Nanobody design against the ribonuclease P protein component from Nitrosomonas

This site on the Nitrosomonas ribonuclease P protein component posed a problem of mixed chemistry. Lysines and arginines, with charged tips on long, greasy stems, lay among exposed hydrophobic and polar side chains, and a nanobody had to accommodate them all.

Target sequence: MFFIFRFAEIQSLPKNCRLHKASEFSAIINSKCQISGDLLQIYTKPNGLGYARLGLIVSKKFERHATRRNRIKRILRETFRRKRGRDKIKEMDWLIRLRRPMIKSESKGLVTEMQLIMLELSDVTINN

Starting nanobody: QVQLVESGGGLVQAGGSLRLSCAASRSLSSGYDMGWYRQAPGKQRELVADILSINDIYYADSVKGRFTIARDNAKNTAYLQMNSLKPEDTAVYYCNAYDIINDDADLWGQGTQVTVSS

Predicted starting complex, target first:
């Protein structure tokens, strides 16, 4: 039995779709539109730009090794990029933060949790 | 320069409670978390609890259900309520504030001794 496996083209998230300034991060952290998952805290805030932007926080406090932090960030960016390309992300600022230490076996949970939380937050922000 | 001042440590019997306070000398931006680490003799310093906001809190497994962290931004102060204390909780407790946005500047308190007798 063979699995047919297709690799999606690897693309980075465009720079204009990333949060850059400390003031932008601070503003979104104060947002009421947020949900805690097991691994992730996700915040969202209207931006008026007509497209979605992403900020990521993976603190040294929860993951000491830079290579592991970069891998987590890459998983989250790729998940966001794929969802954005399918026209499934509300045109908001999004901040995704690792909220606790995680072990390697939990990496698959990041994608599932991110997708579920972002869907729920999209439903709330649509209604107001 | 922002300073963190800890208080509330001391000696308590097993099963007892203590409340630690950590006051920042000036207001910290919303991009700073506050929390506690502890270090027992001969052991590495470990993260005990961390708070960014009421909805963004972390507890180490060893203290879940017994310790509660809270933050009063108007007073620039974080609190650690420690209940059902065990001898294993004996350590120097250090307050920490960390800039999560820049992932850089750590602020540390002087440490306060907590001793739990059996």
């Amino acid at each position: 039995m063979f699995f047919i496996f297709r690799f999606a083209e690897i693309q980075s998230l465009p720079k204009n779709c990333r949060l850059h300034k400390a003031s932008e991060f601070s503003a979104i952290i104060n947002s009421k539109c947020q949900i805690s998952g097991d691994l992730l805290q996700i915040y969202t805030k209207p931006n008026g730009l007509g497209y979605a932007r992403l900020g990521l926080i993976v603190s040294k406090k929860f993951e000491r090794h830079a290579t592991r932090r970069n891998r987590i960030k890459r998983i989250l960016r790729e998940t966001f990029r794929r969802k954005r390309g399918r026209d499934k992300i509300k045109e908001m600022d999004w901040l995704i933060r690792l909220r606790r230490p995680m072990i390697k076996s939990e990496s698959k949970g990041l994608v599932t949790e991110m997708q579920l939380i972002m869907l729920e937050l999209s439903d709330v922000t649509i209604n107001n | 320069q922002v300073q963190l001042v800890e208080s509330g440590g001391g000696l308590v019997q097993a099963g007892g409670s203590l409340r630690l306070s950590c006051a920042a000398s000036r207001s910290l931006s919303s991009g700073y978390d506050m929390g506690w680490y502890r270090q027992a003799p001969g052991k590495q310093r470990e993260l005990v609890a961390d708070i960014l906001s009421i909805n963004d809190i972390y507890y180490a497994d060893s203290v879940k259900g017994r310790f509660t962290i809270a933050r009063d931004n108007a007073k620039n102060t974080a609190y650690l309520q420690m209940n059902s204390l065990k001898p294993e909780d004996t350590a120097v407790y250090y307050c920490n504030a960390y800039d999560i946005i820049n992932d850089d500047a750590d602020l540390w308190g002087q440490g306060t001794q907590v001793t739990v007798s059996s």

Every structure here, and every gain, loss or lack of change, was computed rather than measured. Numbering runs sequentially along each chain and follows no antibody scheme.

At the start, the binder's CDR2 lay against the target strands bearing Q41, Y43 and R97, while CDR3 reached the helix from A22 to I29. Binder residues from the framework and all three CDRs surrounded target K61.

1. The swap D56E lengthened a CDR2 aspartate that touched target Q41, hydrogen-bonded to Y43 and formed a salt bridge with R97. It ranked far below the starting design. No reliable pose emerged. Since the charge was unchanged, the extra methylene probably upset a closely fitted polar network.

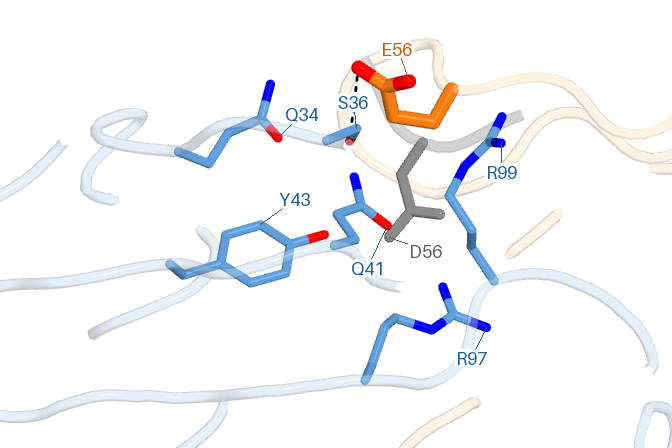
D56E near target Q41, Y43 and R97, with the old side chain gray, the new one orange and target residues blue. Only one of the repeated predictions is pictured each time, with dashes for its possible hydrogen bonds; some don't hold up in repeat predictions, and the text doesn't count them.

2. In CDR3, Y98L replaced a tyrosine resting on target K61. The modelled interface improved, making this the best design so far. The leucine lay against both K60 and K61, suggesting that a compact aliphatic group suited the lysine stems better than the ring.

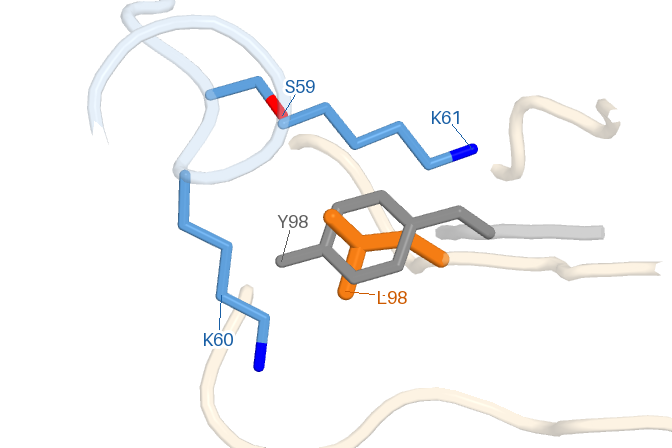
Y98L beside target S59, K60 and K61.

3. This step paired S53F and N55S in CDR2. The serine had grazed target Q34 and Y43, while the asparagine touched Q34 and bonded through its backbone to S36 and Q41. The calculation strongly disfavored the pair and could not place the binder with confidence. Crowding by phenylalanine was plausible, though this step alone could not separate the swaps.

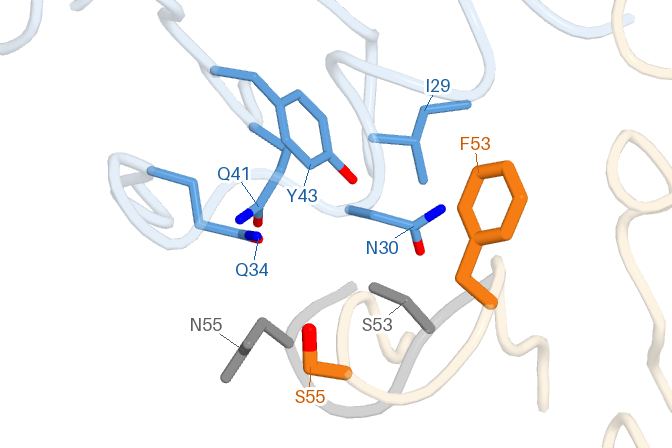
S53F and N55S laid onto the earlier design's pose, near target I29, Q34, Q41 and Y43.

4. Two CDR3 swaps, N96R and I100L, changed an asparagine hydrogen-bonded to target K61 and an isoleucine touching target I57. They were predicted to diminish binding sharply. The pose was uncertain, so repulsion between the new arginine and K61 remained a guess.

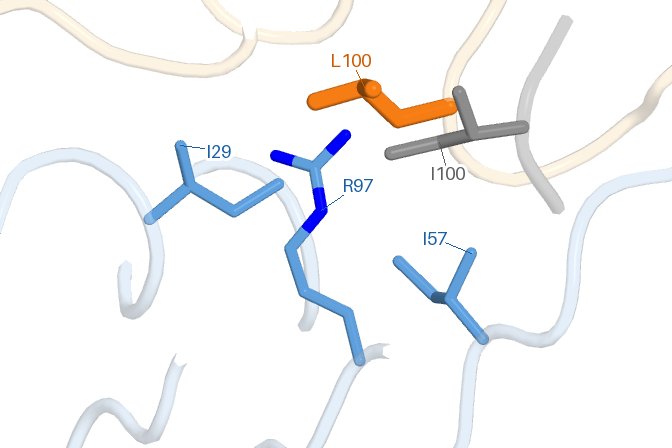
I100L with target I29, I57 and R97.

5. N55S alone shortened the binder residue beside target Q34, S36 and Q41. It was predicted to be harmless, but offered no gain and was not kept. Serine preserved the backbone bond to S36 and hydrogen-bonded to Q34. This tolerance pointed to S53F as the likely problem in step 3.

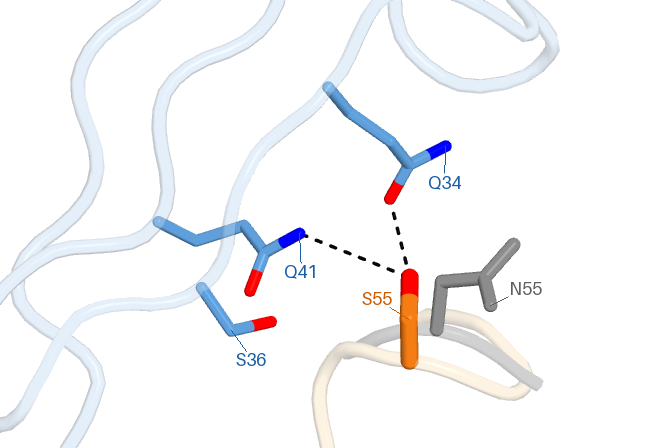
N55S beside target Q34, S36 and Q41.

6. S53N and I100V altered the serine that skimmed target Q34 and Y43 and the isoleucine on target I57. The pair ranked higher and was carried forward. Binder N53 gained a hydrogen bond to target Y43, while valine kept the I57 contact. The longer polar reach at 53 may have helped, although the swaps were tested together.

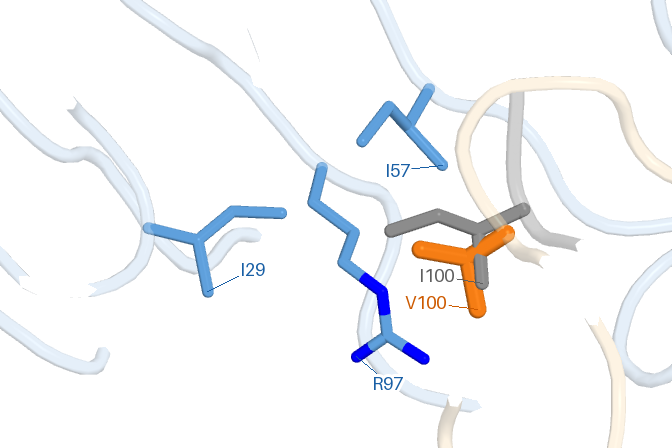
I100V near target I29, I57 and R97.

7. Y58R replaced the CDR2 tyrosine nestled against target F62, R100 and P101. The modelled interface deteriorated badly. Arginine gave up those contacts for target R99, bonding to its backbone but bringing two positive charges close. Lost aromatic packing and repulsion probably outweighed the new bond.

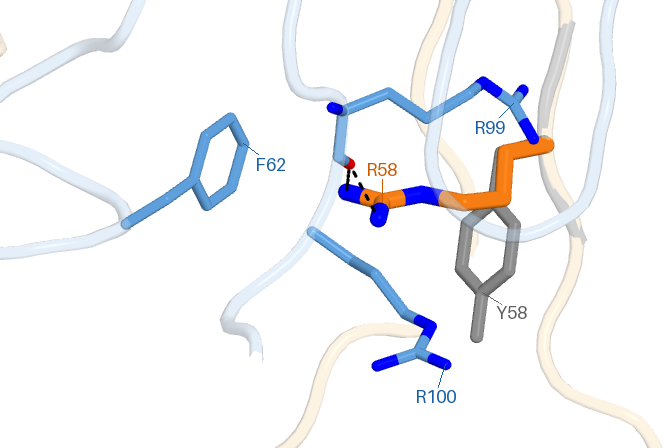
Y58R near target F62, R99 and R100, with the old binder laid onto the new pose.

8. D33T, D56Y and I101S came together. In CDR1, D33 had paired with target K61 and R97; binder D56 met Q41, Y43 and R97; and binder I101 covered A22, F25 and I29. The combination was predicted to be very harmful. Threonine hydrogen-bonded to K61, tyrosine leaned on R97, and serine touched A22 and F25. The salt bridges of both acids were gone, a likely cost that could not be separated from the reduced helix packing.

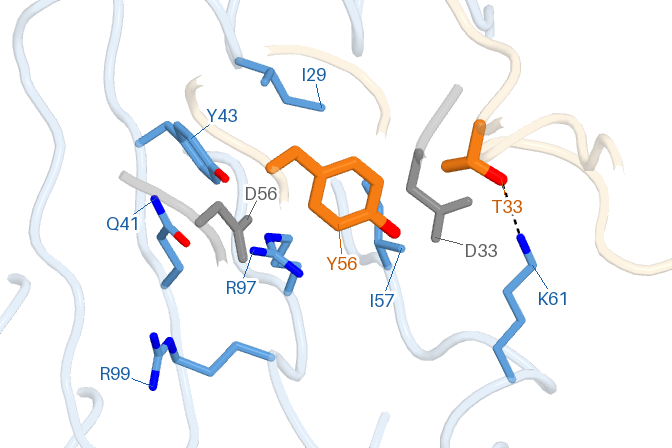
D56Y and D33T among target residues including Q41, Y43, K61 and R97.

9. This step combined D33E, I54E and N55R. The aspartate had bridged target K61 and R97, the isoleucine had no lasting partner, and the asparagine met Q34, S36 and Q41. Favored by the calculation, this became the best design so far. Binder E33 kept the R97 bridge and K61 packing, trading its K61 bridge for a hydrogen bond to S59. Binder R55 retained the old contacts and reached the backbone of target S31 and K32, while binder E54 found no steady partner. Longer reach may explain the gain, but no swap was isolated.

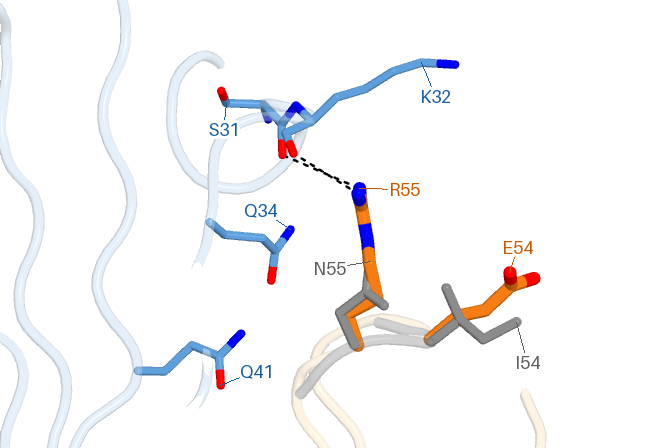
N55R and I54E with target S31, K32, Q34 and Q41.

10. V100I restored isoleucine where the binder's valine touched target I57. The ranking was essentially unchanged, and valine stayed. Isoleucine made the same contact, which suggested that S53N had supplied the gain in step 6.

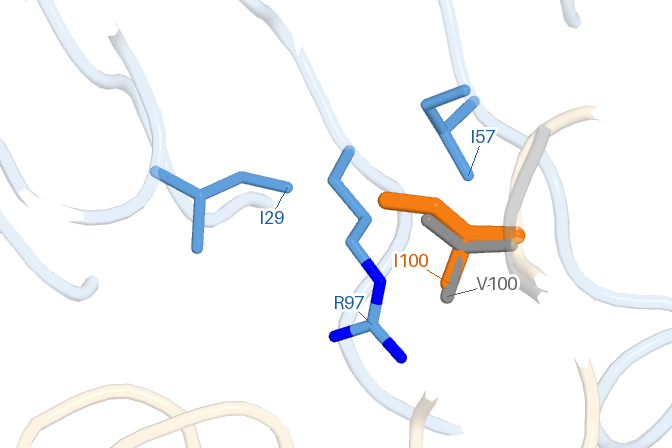
V100I beside target I29, I57 and R97.

11. V100I, again at the contact with target I57, was joined by D106S, which replaced a CDR3 aspartate paired with target K60. This variant ranked far lower. Isoleucine touched target I29, I57 and R97, but serine held no stable contact, and binder D50 lost its bridge to R97. Because V100I alone had been neutral, removing the acid opposite K60 was the probable cause.

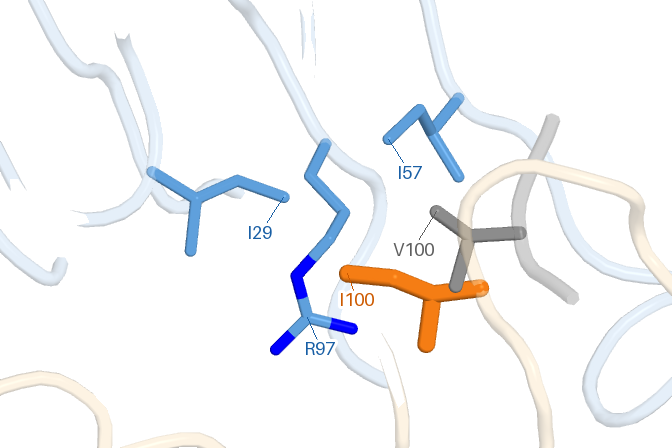
V100I with target I29, I57 and R97.

12. L98E put an acid where the binder's leucine lay along target K60 and K61. The calculation disfavored it. Glutamate nevertheless bridged to K61 and hydrogen-bonded to S59 and the K60 backbone, while binder N53 lost its bonds to target I29 and Y43. Those losses, or the cost of stripping water from a carboxylate, may have outweighed the gains.

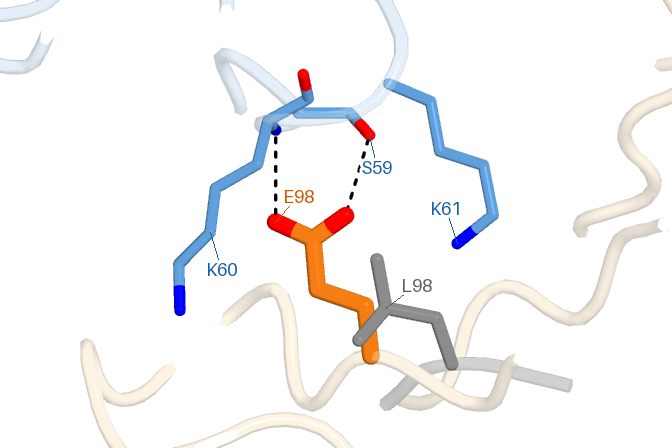
L98E beside target S59, K60 and K61.

13. D56V, L98Y and I101M changed the aspartate at target Q41, Y43 and R97, the leucine on K60 and K61, and the isoleucine on A22 and F25. Predicted binding fell steeply, and no dependable pose remained. Earlier steps cast suspicion on the first two swaps, but the methionine's effect was unknown.

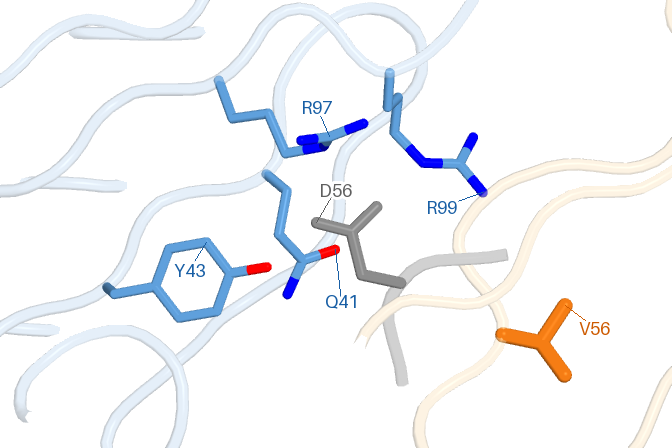
D56V near target Q41, Y43, R97 and R99.

14. E33R, L52S and D103G spanned the three CDRs. The glutamate had engaged target S59, K61 and R97, the leucine rested on I29 and R97, and the aspartate's backbone bonded to K60. The set was heavily disfavored, with no trustworthy placement of the binder. Charge reversal, lost hydrophobic packing and a looser CDR3 could each have contributed.

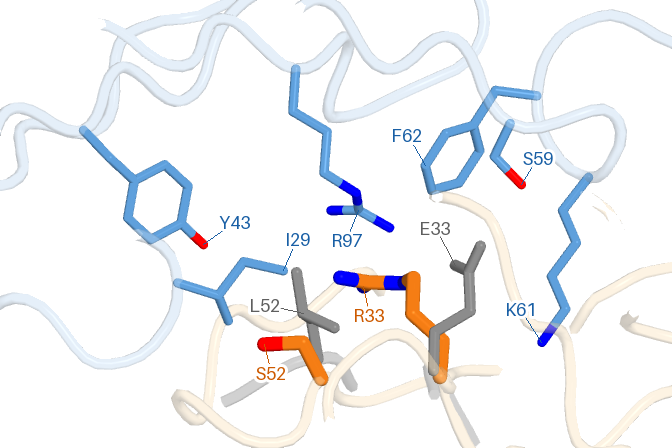
E33R and L52S laid onto the earlier design's pose, near target I29, S59, K61 and R97.

15. V100L and D103Y enlarged the CDR3 residues that touched target I57 and bonded to K60, respectively. The design ranked lower. Both interactions survived, and tyrosine added packing with target R69 and a bond to the V58 backbone, so the contacts did not explain the decline.

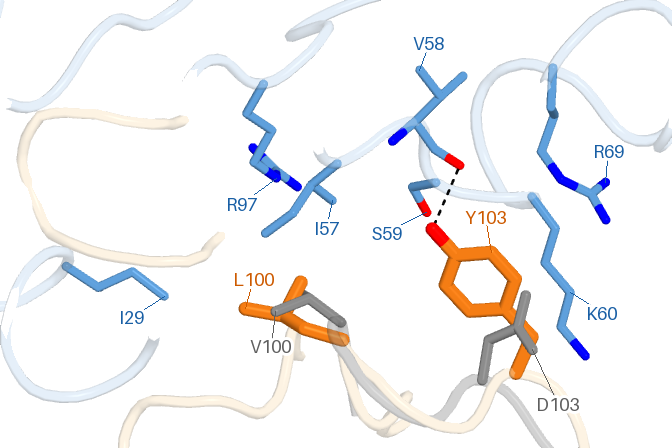
D103Y and V100L among target residues including I57, V58, K60 and R69.

16. S30P and D56E replaced a CDR1 serine hydrogen-bonded to target N30 and the aspartate at Q41, Y43 and R97. The modelled interface deteriorated greatly. Proline made no persistent contact. Glutamate bridged to target R97 and R99 and bonded to S36, but target Y43 lost its hydrogen bonds from binder positions 53 and 56. Together with step 1, this suggested that fit mattered more than an extra salt bridge, though proline may have shared the blame.

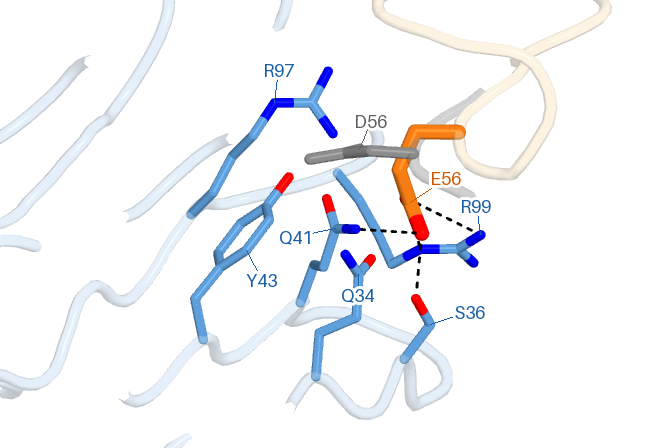
D56E with target S36, Q41, Y43, R97 and R99.

17. G35R, R55L and N96K changed a CDR1 glycine just brushing target K61, the arginine reaching S31, K32 and Q34, and the asparagine bonded to K61. They were predicted to be severely harmful. No confident structure resulted. Two new positive charges near K61 were a plausible cause, as was leucine's inability to replace the arginine's side-chain bonds.

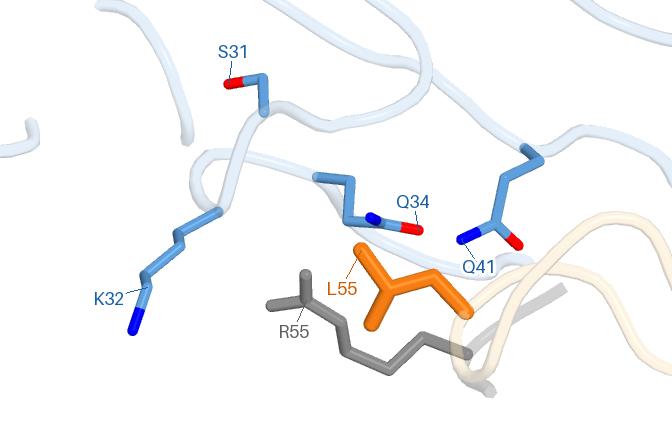
R55L laid onto the earlier design's pose, beside target S31, K32, Q34 and Q41.

The best design overall came from step 9 and carried D33E, S53N, I54E, N55R, Y98L and I100V. It ranked far above the start, with a confidently predicted interface.

Final nanobody: QVQLVESGGGLVQAGGSLRLSCAASRSLSSGYEMGWYRQAPGKQRELVADILNERDIYYADSVKGRFTIARDNAKNTAYLQMNSLKPEDTAVYYCNALDVINDDADLWGQGTQVTVSS

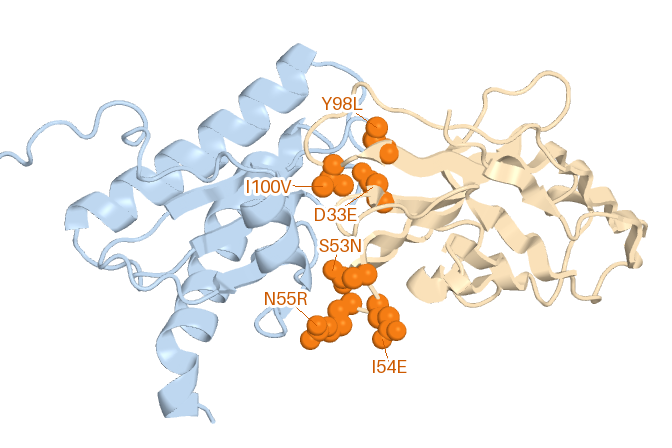
The whole final complex, with the target pale blue, the binder pale orange and side chains that differ from the start as orange spheres.

The predictions favored a binder that met the target's basic residues with well-placed acids: E33, D50 and D56 at target R97, D50 at K61, and D106 at K60. Hydrophobic packing complemented them, with binder L98 on the lysine stems, Y58 against target F62, R100 and P101, L52 and I101 on the helix, and valine or isoleucine at 100 against target I57. The favored polar contacts included binder N53 to target Y43 and, less certainly, binder R55 to the loop at S31 and K32.

The calculation disfavored lengthening binder D56, removing the acid at 106, and putting arginine at 58 or glutamate at 98. On evidence from combined swaps, a bulky ring at 53 and positive charges at 33, 35 or 96, facing target K61, were also best avoided.